Designing a minibinder for the S-Ena type endospore appendage

The target is the S-Ena type endospore appendage from Bacillaceae.

Target sequence: MSKKKHKKHKKHKKHKSDVSTINKNCGNICGNLQLDNQVPKLDIWEIYHEKDATVFVSVYNSPTSTDSIKVQAFRKDGSSLFFNVPPGNTSSGTVDYAELIRVSRVNQGTIEGRFCLDINFQTNKD

Starting binder sequence: MSPEEILRELLREKKSRREINAVFVKNGVTEKTIDVLVEFYPELKKDAPKFLEIAKTEGEPEARSYIFEKIDEVEAQ

In silico complex, binder last:
């Protein structure tokens, strides 16, 4: 056994795992929400091309809001899902084949909130 | 081919919801496309005005979602 020091600090392992067939079709988008009578709903993301995306969506509704946020996600197969986020809460969901993500008021209140999306575009055509 | 003819063919061949939805995405939720849908789902004739109203007042994505919800209801019987 050589007692040569194997002192090489492991360089950054990420380089080896990241190099080969890395797909860079992902993104993270965050923003503020302000909904009221003048802006009762907002499209926070829409796909504009033929690639498919899986989107993780997270929505926070401030305790200062007077209404729940309705989060709607529309999929390319025509199906949709929705969930409500009451004031003071955060809710999230994952949407396959996402086409459009929309937020709106459940009633006629005022909303202060935030959203975050993690977007993963399909990269392989198999 | 017209959107109506394309939609009719897709419905006749029982193609996927994605393929059917793509016609609505490209051409809109219109009286003509809804008339074709009702040919294949007569139970939805009573809902046709609501599909068009939602498209006008709420938006096309909401109308498409409502349409497929109603189709699912019919097919679940």
């Amino acid at each position: 056994m050589s007692k040569k020091k194997h002192k090489k600090h492991k360089k950054h392992k990420k380089h080896k795992s990241d190099v080969s067939t890395i797909n860079k079709n992902c993104g993270n988008i965050c923003g503020n929400l302000q909904l009221d009578n003048q802006v009762p709903k907002l499209d926070i993301w829409e796909i504009y091309h033929e690639k498919d995306a899986t989107v993780f969506v997270s929505v926070y509704n401030s305790p200062t809001s007077t209404d729940s946020i309705k989060v709607q996600a529309f999929r390319k197969d025509g199906s949709s899902l929705f969930f409500n986020v009451p004031p003071g809460n955060t809710s999230s969901g994952t949407v396959d084949y996402a086409e459009l993500i929309r937020v709106s008021r459940v009633n006629q209140g005022t909303i202060e909130g935030r959203f975050c999306l993690d977007i993963n575009f399909q990269t392989n055509k198999d | 081919m017209s959107p109506e003819e394309i939609l009719r063919e897709l419905l006749r061949e029982k193609k996927s919801r994605r393929e059917i939805n793509a016609v609505f995405v490209k051409n809109g939720v219109t009286e003509k496309t809804i008339d074709v849908l009702v040919e294949f789902y007569p139970e939805l004739k009573k809902d046709a005005p609501k599909f068009l109203e939602i498209a006008k007042t709420e938006g096309e994505p909401e109308a498409r979602s409502y349409i497929f919800e109603k189709i699912d209801e019919v097919e679940a019987q």

Every structure and binding outcome here is computed, and none has been measured.

Round 1. What does R18K+V25A+E62A do to the starting design? On binder helix 2, Arg18 forms a salt bridge with target Asp52 and lies against Lys76 and Asp77, while Val25 grazes target Glu99. On helix 5, Glu62 touches target Phe74 and pairs with Arg102.

Prediction: Affinity decreases sharply, so the start remains the running best. Lys18 keeps only the salt bridge, Ala25 still grazes Glu99, and Ala62 keeps only Phe74. Binder Glu58 gains a salt bridge to target Lys41 and a backbone hydrogen bond with Arg102, apparently too little to offset the losses.

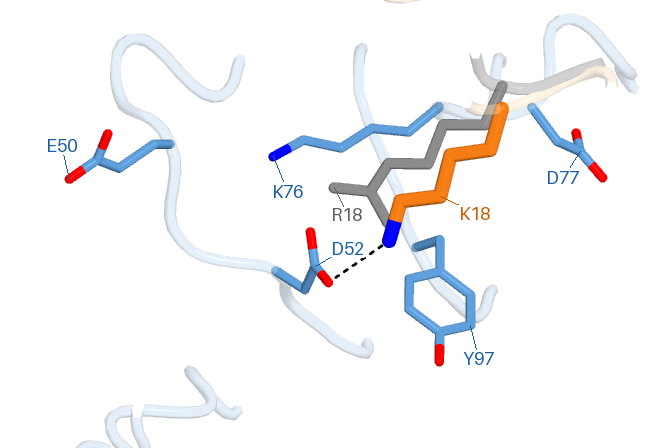
R18K near target Asp52, Lys76 and Asp77, with the old side chain gray, the new one orange and target residues blue. Each close-up shows one of several predicted models, with close polar atoms joined by dashes; the discussion ignores those that don't recur across predictions.

Round 2. How does E62Q+F68H fare? Binder Glu62 meets target Phe74 and Arg102, and Phe68, also on helix 5, rests on target Gly78.

Prediction: The variant binds worse. Gln62 keeps Phe74 but gains nothing for its lost salt bridge. His68 still meets Gly78, though a smaller, more polar ring may cover it less well.

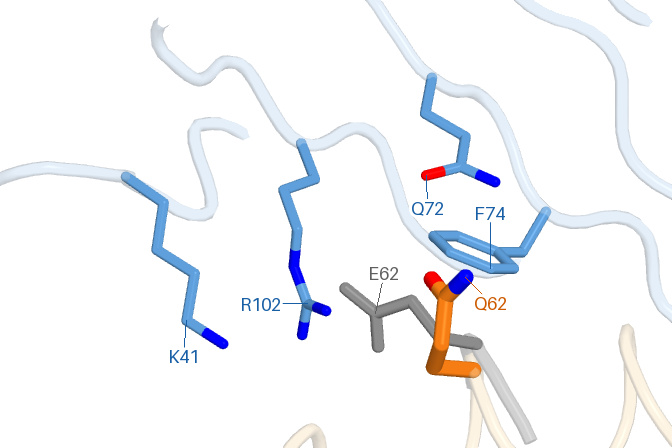
E62Q beside target Phe74 and Arg102.

Round 3. What follows from I6K+R18I+S65A? Binder Ile6, on helix 1, has no steady target contact. Arg18 pairs with target Asp52, and Ser65, on helix 5, touches target Phe74 and hydrogen-bonds to Ser80.

Prediction: These swaps greatly diminish binding. Lys6 stays out of contact, Ile18 touches only target Asp77, and Ala65 just brushes Gly78 and Ser80. Losing both the salt bridge and the hydrogen bond is a likely cause.

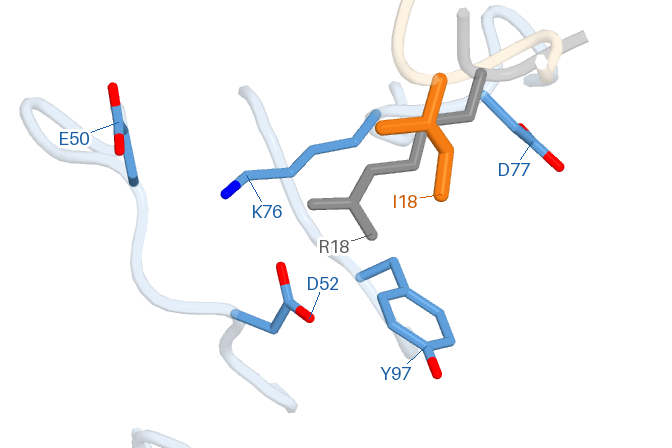
R18I near target Asp52, Lys76 and Asp77.

Round 4. What about N21G+S65E+F68W? Binder Asn21, on helix 2, hydrogen-bonds to the backbone of target Lys76 and touches Asp77 and Gly78. Binder Ser65 meets target Phe74 and Ser80, while Phe68 covers target Gly78.

Prediction: The combination is very harmful, and the binder cannot be placed reliably. Glycine has no side chain to hydrogen-bond with, and the two larger residues may crowd the target's strands.

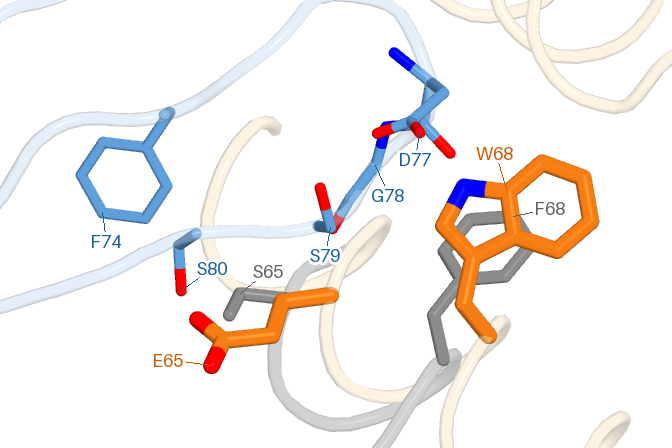
S65E+F68W beside target Phe74, Gly78 and Ser80.

Round 5. How does R17N+E62I compare with the running best? Binder Arg17, on helix 2, leans on target Asp77, and Glu62 contacts target Phe74 and Arg102.

Prediction: It binds far worse, with no dependable bound arrangement. Shortening residue 17 and removing the charge at 62 might both contribute, but no contacts are available to settle this.

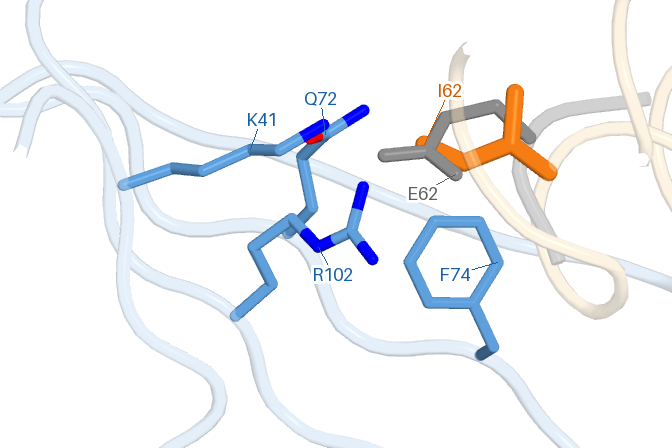
E62I near target Phe74 and Arg102.

Round 6. What happens with R18K+S65N? Binder Arg18 reaches target Asp52, Lys76 and Asp77, while Ser65 meets target Phe74 and Ser80.

Prediction: Affinity decreases steeply, and the binder's position becomes uncertain. Charge and polarity are preserved, so side-chain shape probably matters at one or both sites.

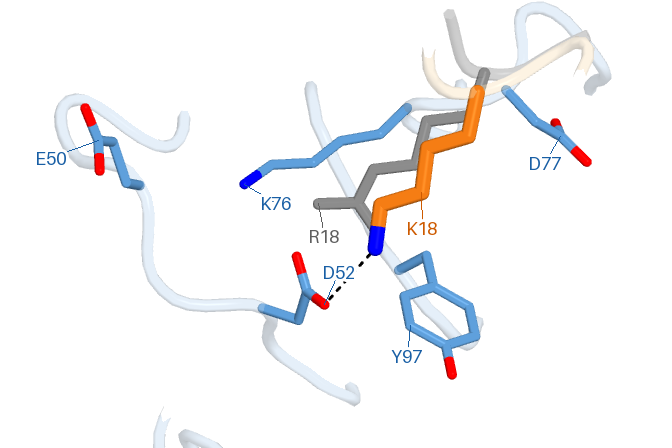
R18K beside target Asp52, Lys76 and Asp77.

Round 7. Does N21K+E58Q+E62Q change anything? Binder Asn21 bonds to the target's Lys76 backbone, Glu58 on helix 4 makes a backbone hydrogen bond with target Lys41, and Glu62 pairs with target Arg102.

Prediction: Binding is greatly diminished, and no trustworthy complex emerges. A long lysine may be unable to copy asparagine's close hydrogen bond, though its effect is not isolated.

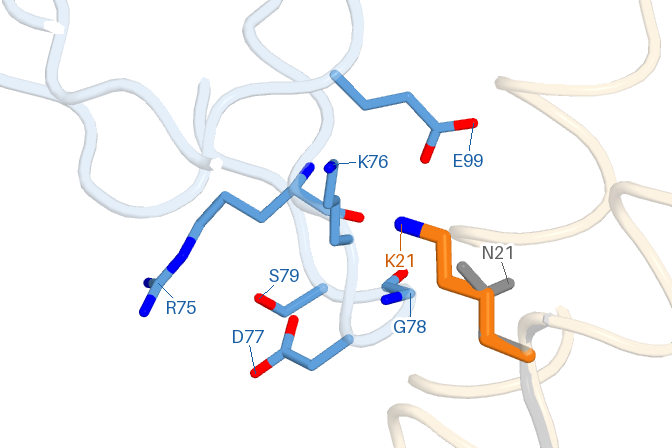
N21K overlaid on the earlier design's pose, near target Lys76, Asp77 and Gly78.

Round 8. What does P61D+R64H do? On binder helix 5, Pro61 nestles against target Phe74 and Leu100, and Arg64 forms a salt bridge with target Glu99.

Prediction: The pair is very harmful, leaving the docking unresolved. Aspartate probably suits that hydrophobic patch poorly, and a short, mostly neutral histidine is an unlikely substitute for arginine.

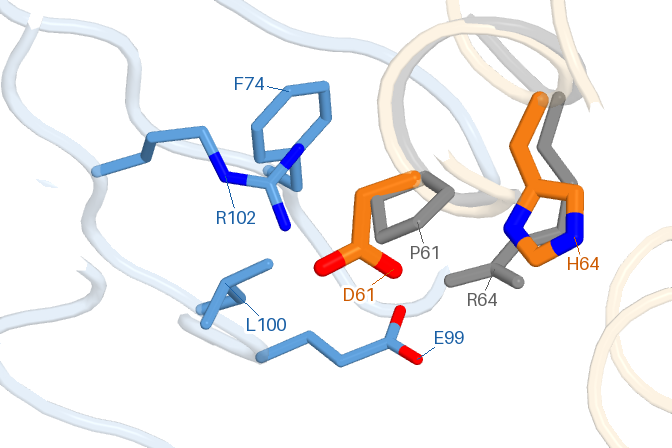
P61D+R64H overlaid on the earlier design's pose, near target Phe74, Glu99 and Leu100.

Round 9. How about E62Y+R64K? Binder Glu62 and Arg64 pair with target Arg102 and Glu99 respectively, and Glu62 also touches target Phe74.

Prediction: This design binds much worse and has no reliable placement. Tyrosine may be too bulky, or lysine may not reproduce the contact made by arginine's broad, flat tip.

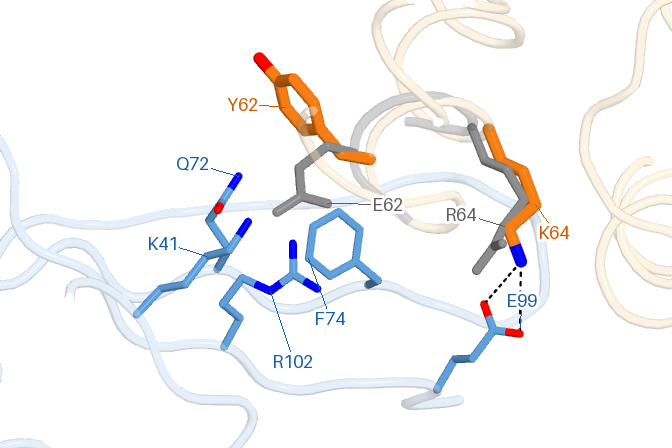
E62Y+R64K beside target Phe74, Glu99 and Arg102.

Round 10. What comes of E62L+R64I? The binder's partners for target Arg102 and Glu99 both become hydrophobic.

Prediction: Affinity decreases greatly, and the new contacts cannot be read with confidence. Neither salt bridge is possible now, but the two swaps need not be equally responsible.

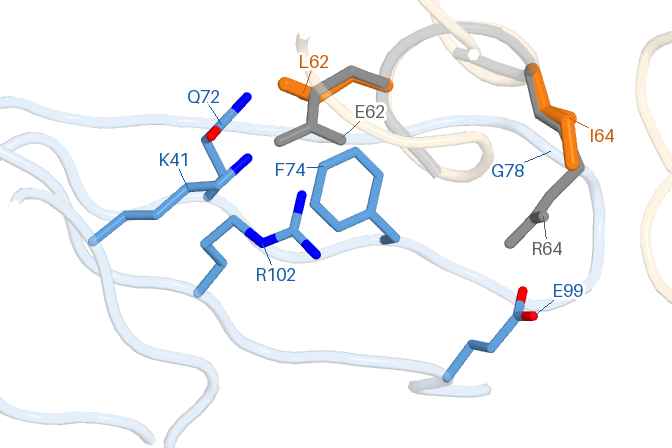
E62L+R64I overlaid on the earlier design's pose, near target Phe74, Glu99 and Arg102.

Round 11. How does R18M+E58Q+S65P fare? Binder Arg18 pairs with target Asp52, while Glu58 and Ser65 hydrogen-bond with target Lys41 and Ser80 respectively.

Prediction: The swaps diminish binding. Met18 lies against target Lys76, Asp77 and Tyr97, Gln58 keeps the backbone bond, and Pro65 touches target Phe74 and Ser80. This packing seems not to repay the lost Asp52 salt bridge and Ser80 hydrogen bond.

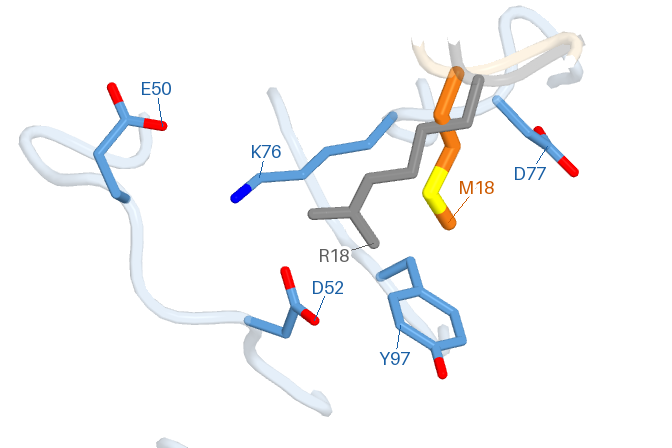
R18M among target Asp52, Lys76, Asp77 and Tyr97.

Round 12. What is the effect of R17M+R18L+R64S? These binder arginines meet target Asp77, Asp52 and Glu99, in that order.

Prediction: The set is very harmful, and no clear binding mode remains. Removing positive charges that face acidic target residues is a plausible reason.

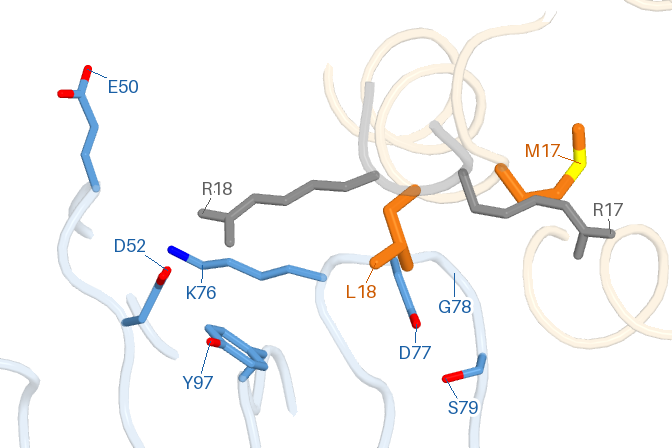
R17M+R18L overlaid on the earlier design's pose, near target Asp52, Lys76 and Asp77.

Round 13. What about R17Q+R18K? Both binder arginines touch target Asp77, and Arg18 also reaches target Asp52 and Lys76.

Prediction: The variant binds far worse, with its position on the target in doubt. Every design carrying Lys18 has fared badly, which suggests that charge alone is insufficient there, although R18K never appears by itself.

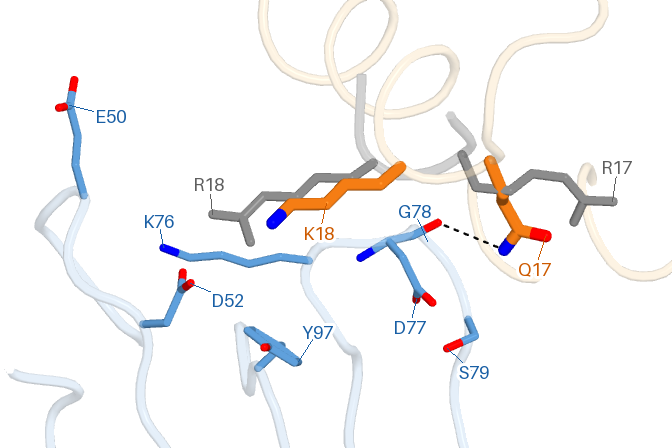
R17Q+R18K near target Asp52, Lys76 and Asp77.

Round 14. What does R17K+V25I+E58Q do? Binder Arg17 leans on target Asp77, Val25 grazes target Glu99, and Glu58 has its backbone bond with target Lys41.

Prediction: Together the swaps boost binding, and all three carry forward in the new running best. Ile25 now sits against Glu99, whereas Lys17 only brushes Asp77 and Gln58 skims target Lys41 and Arg102. Isoleucine's extra carbon may fill a gap, but no swap can be credited alone.

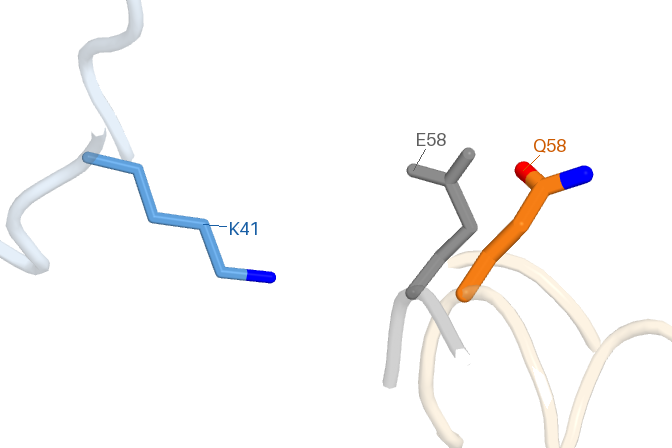
E58Q beside target Lys41.

Round 15. How does R64G+F68Y affect this running best? Binder Arg64 pairs with target Glu99, and Phe68 rests on target Gly78.

Prediction: Affinity decreases sharply, the complex is uncertain, and neither swap is kept. Glycine removes the salt bridge and may loosen helix 5, while the effect of tyrosine's hydroxyl cannot be separated out.

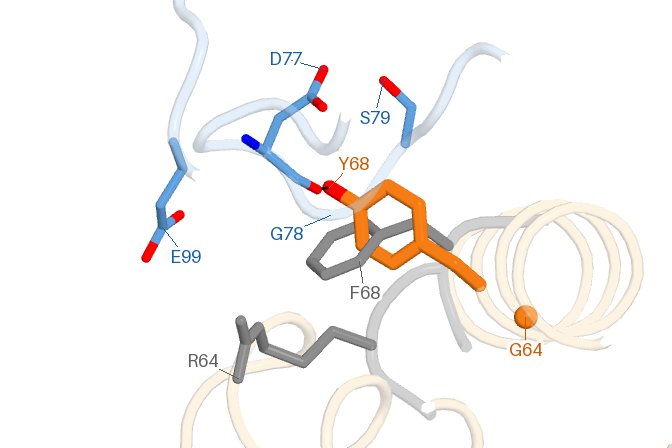
R64G+F68Y near target Gly78 and Glu99.

Round 16. What happens with K17H+E62L? Binder Lys17 brushes target Asp77, and Glu62 touches target Phe74 while pairing with Arg102.

Prediction: The design binds better and becomes the running best. His17 still only brushes Asp77, and binder Asn21 loses contact with target Gly78. Leu62 gives up the salt bridge but lies against both target Phe74 and Phe82, so added hydrophobic contact may outweigh the loss. This also casts suspicion on R64I in round 10, though the two backgrounds differ.

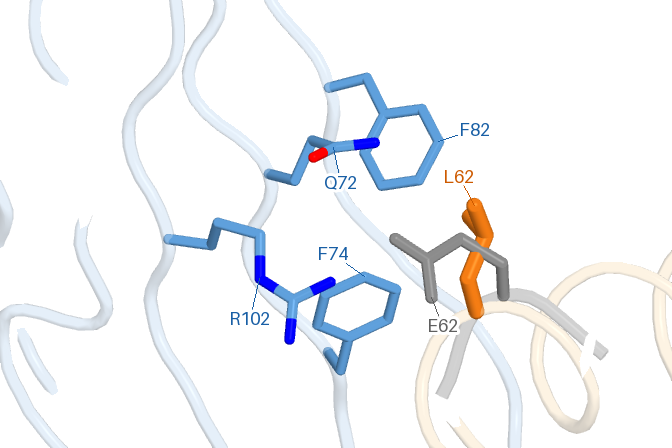
E62L among target Gln72, Phe74, Phe82 and Arg102.

The overall best design carries R17H+V25I+E58Q+E62L relative to the start. It is predicted to bind far better than the starting design, through a confidently modelled interface.

Final binder sequence: MSPEEILRELLREKKSHREINAVFIKNGVTEKTIDVLVEFYPELKKDAPKFLEIAKTQGEPLARSYIFEKIDEVEAQ

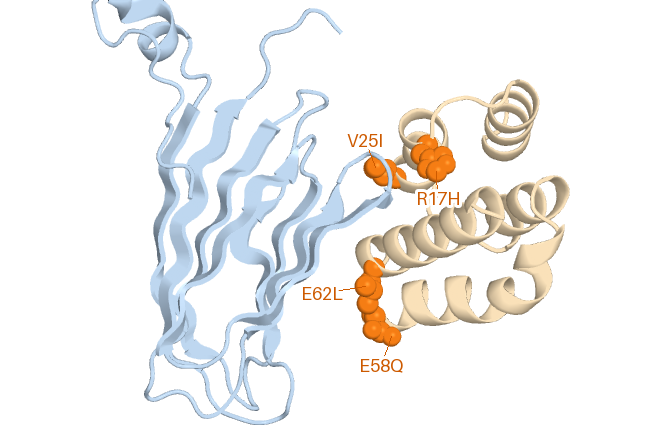
The final complex, with the target pale blue, the binder pale orange and side chains that differ from the start as orange spheres.

The predictions favor a binder that meets this target with helices 2 and 5, combining hydrophobic packing with well-placed polar contacts. Since swaps always come in groups, the preference at each position is an inference. On helix 2, they favor Arg18 for target Asp52, Asn21 for the backbone of target Lys76, and Ile25 against target Glu99. Binder positions 17 and 58 can do without their original charges.

On helix 5, they favor Pro61 and Leu62 over the target's Phe74, Phe82 and Leu100, with Arg64 pairing with target Glu99. The small, polar Ser65 suits target Ser80, and the ring of Phe68 covers target Gly78. Hydrophobicity at 62 is no guarantee, since designs with alanine, isoleucine or tyrosine there are predicted to bind much worse. The changes to avoid are replacements of binder Arg18, Arg64, Ser65 and Phe68 and, on thinner evidence, Asn21 and Pro61, because predicted affinity decreases in every variant that alters one of them.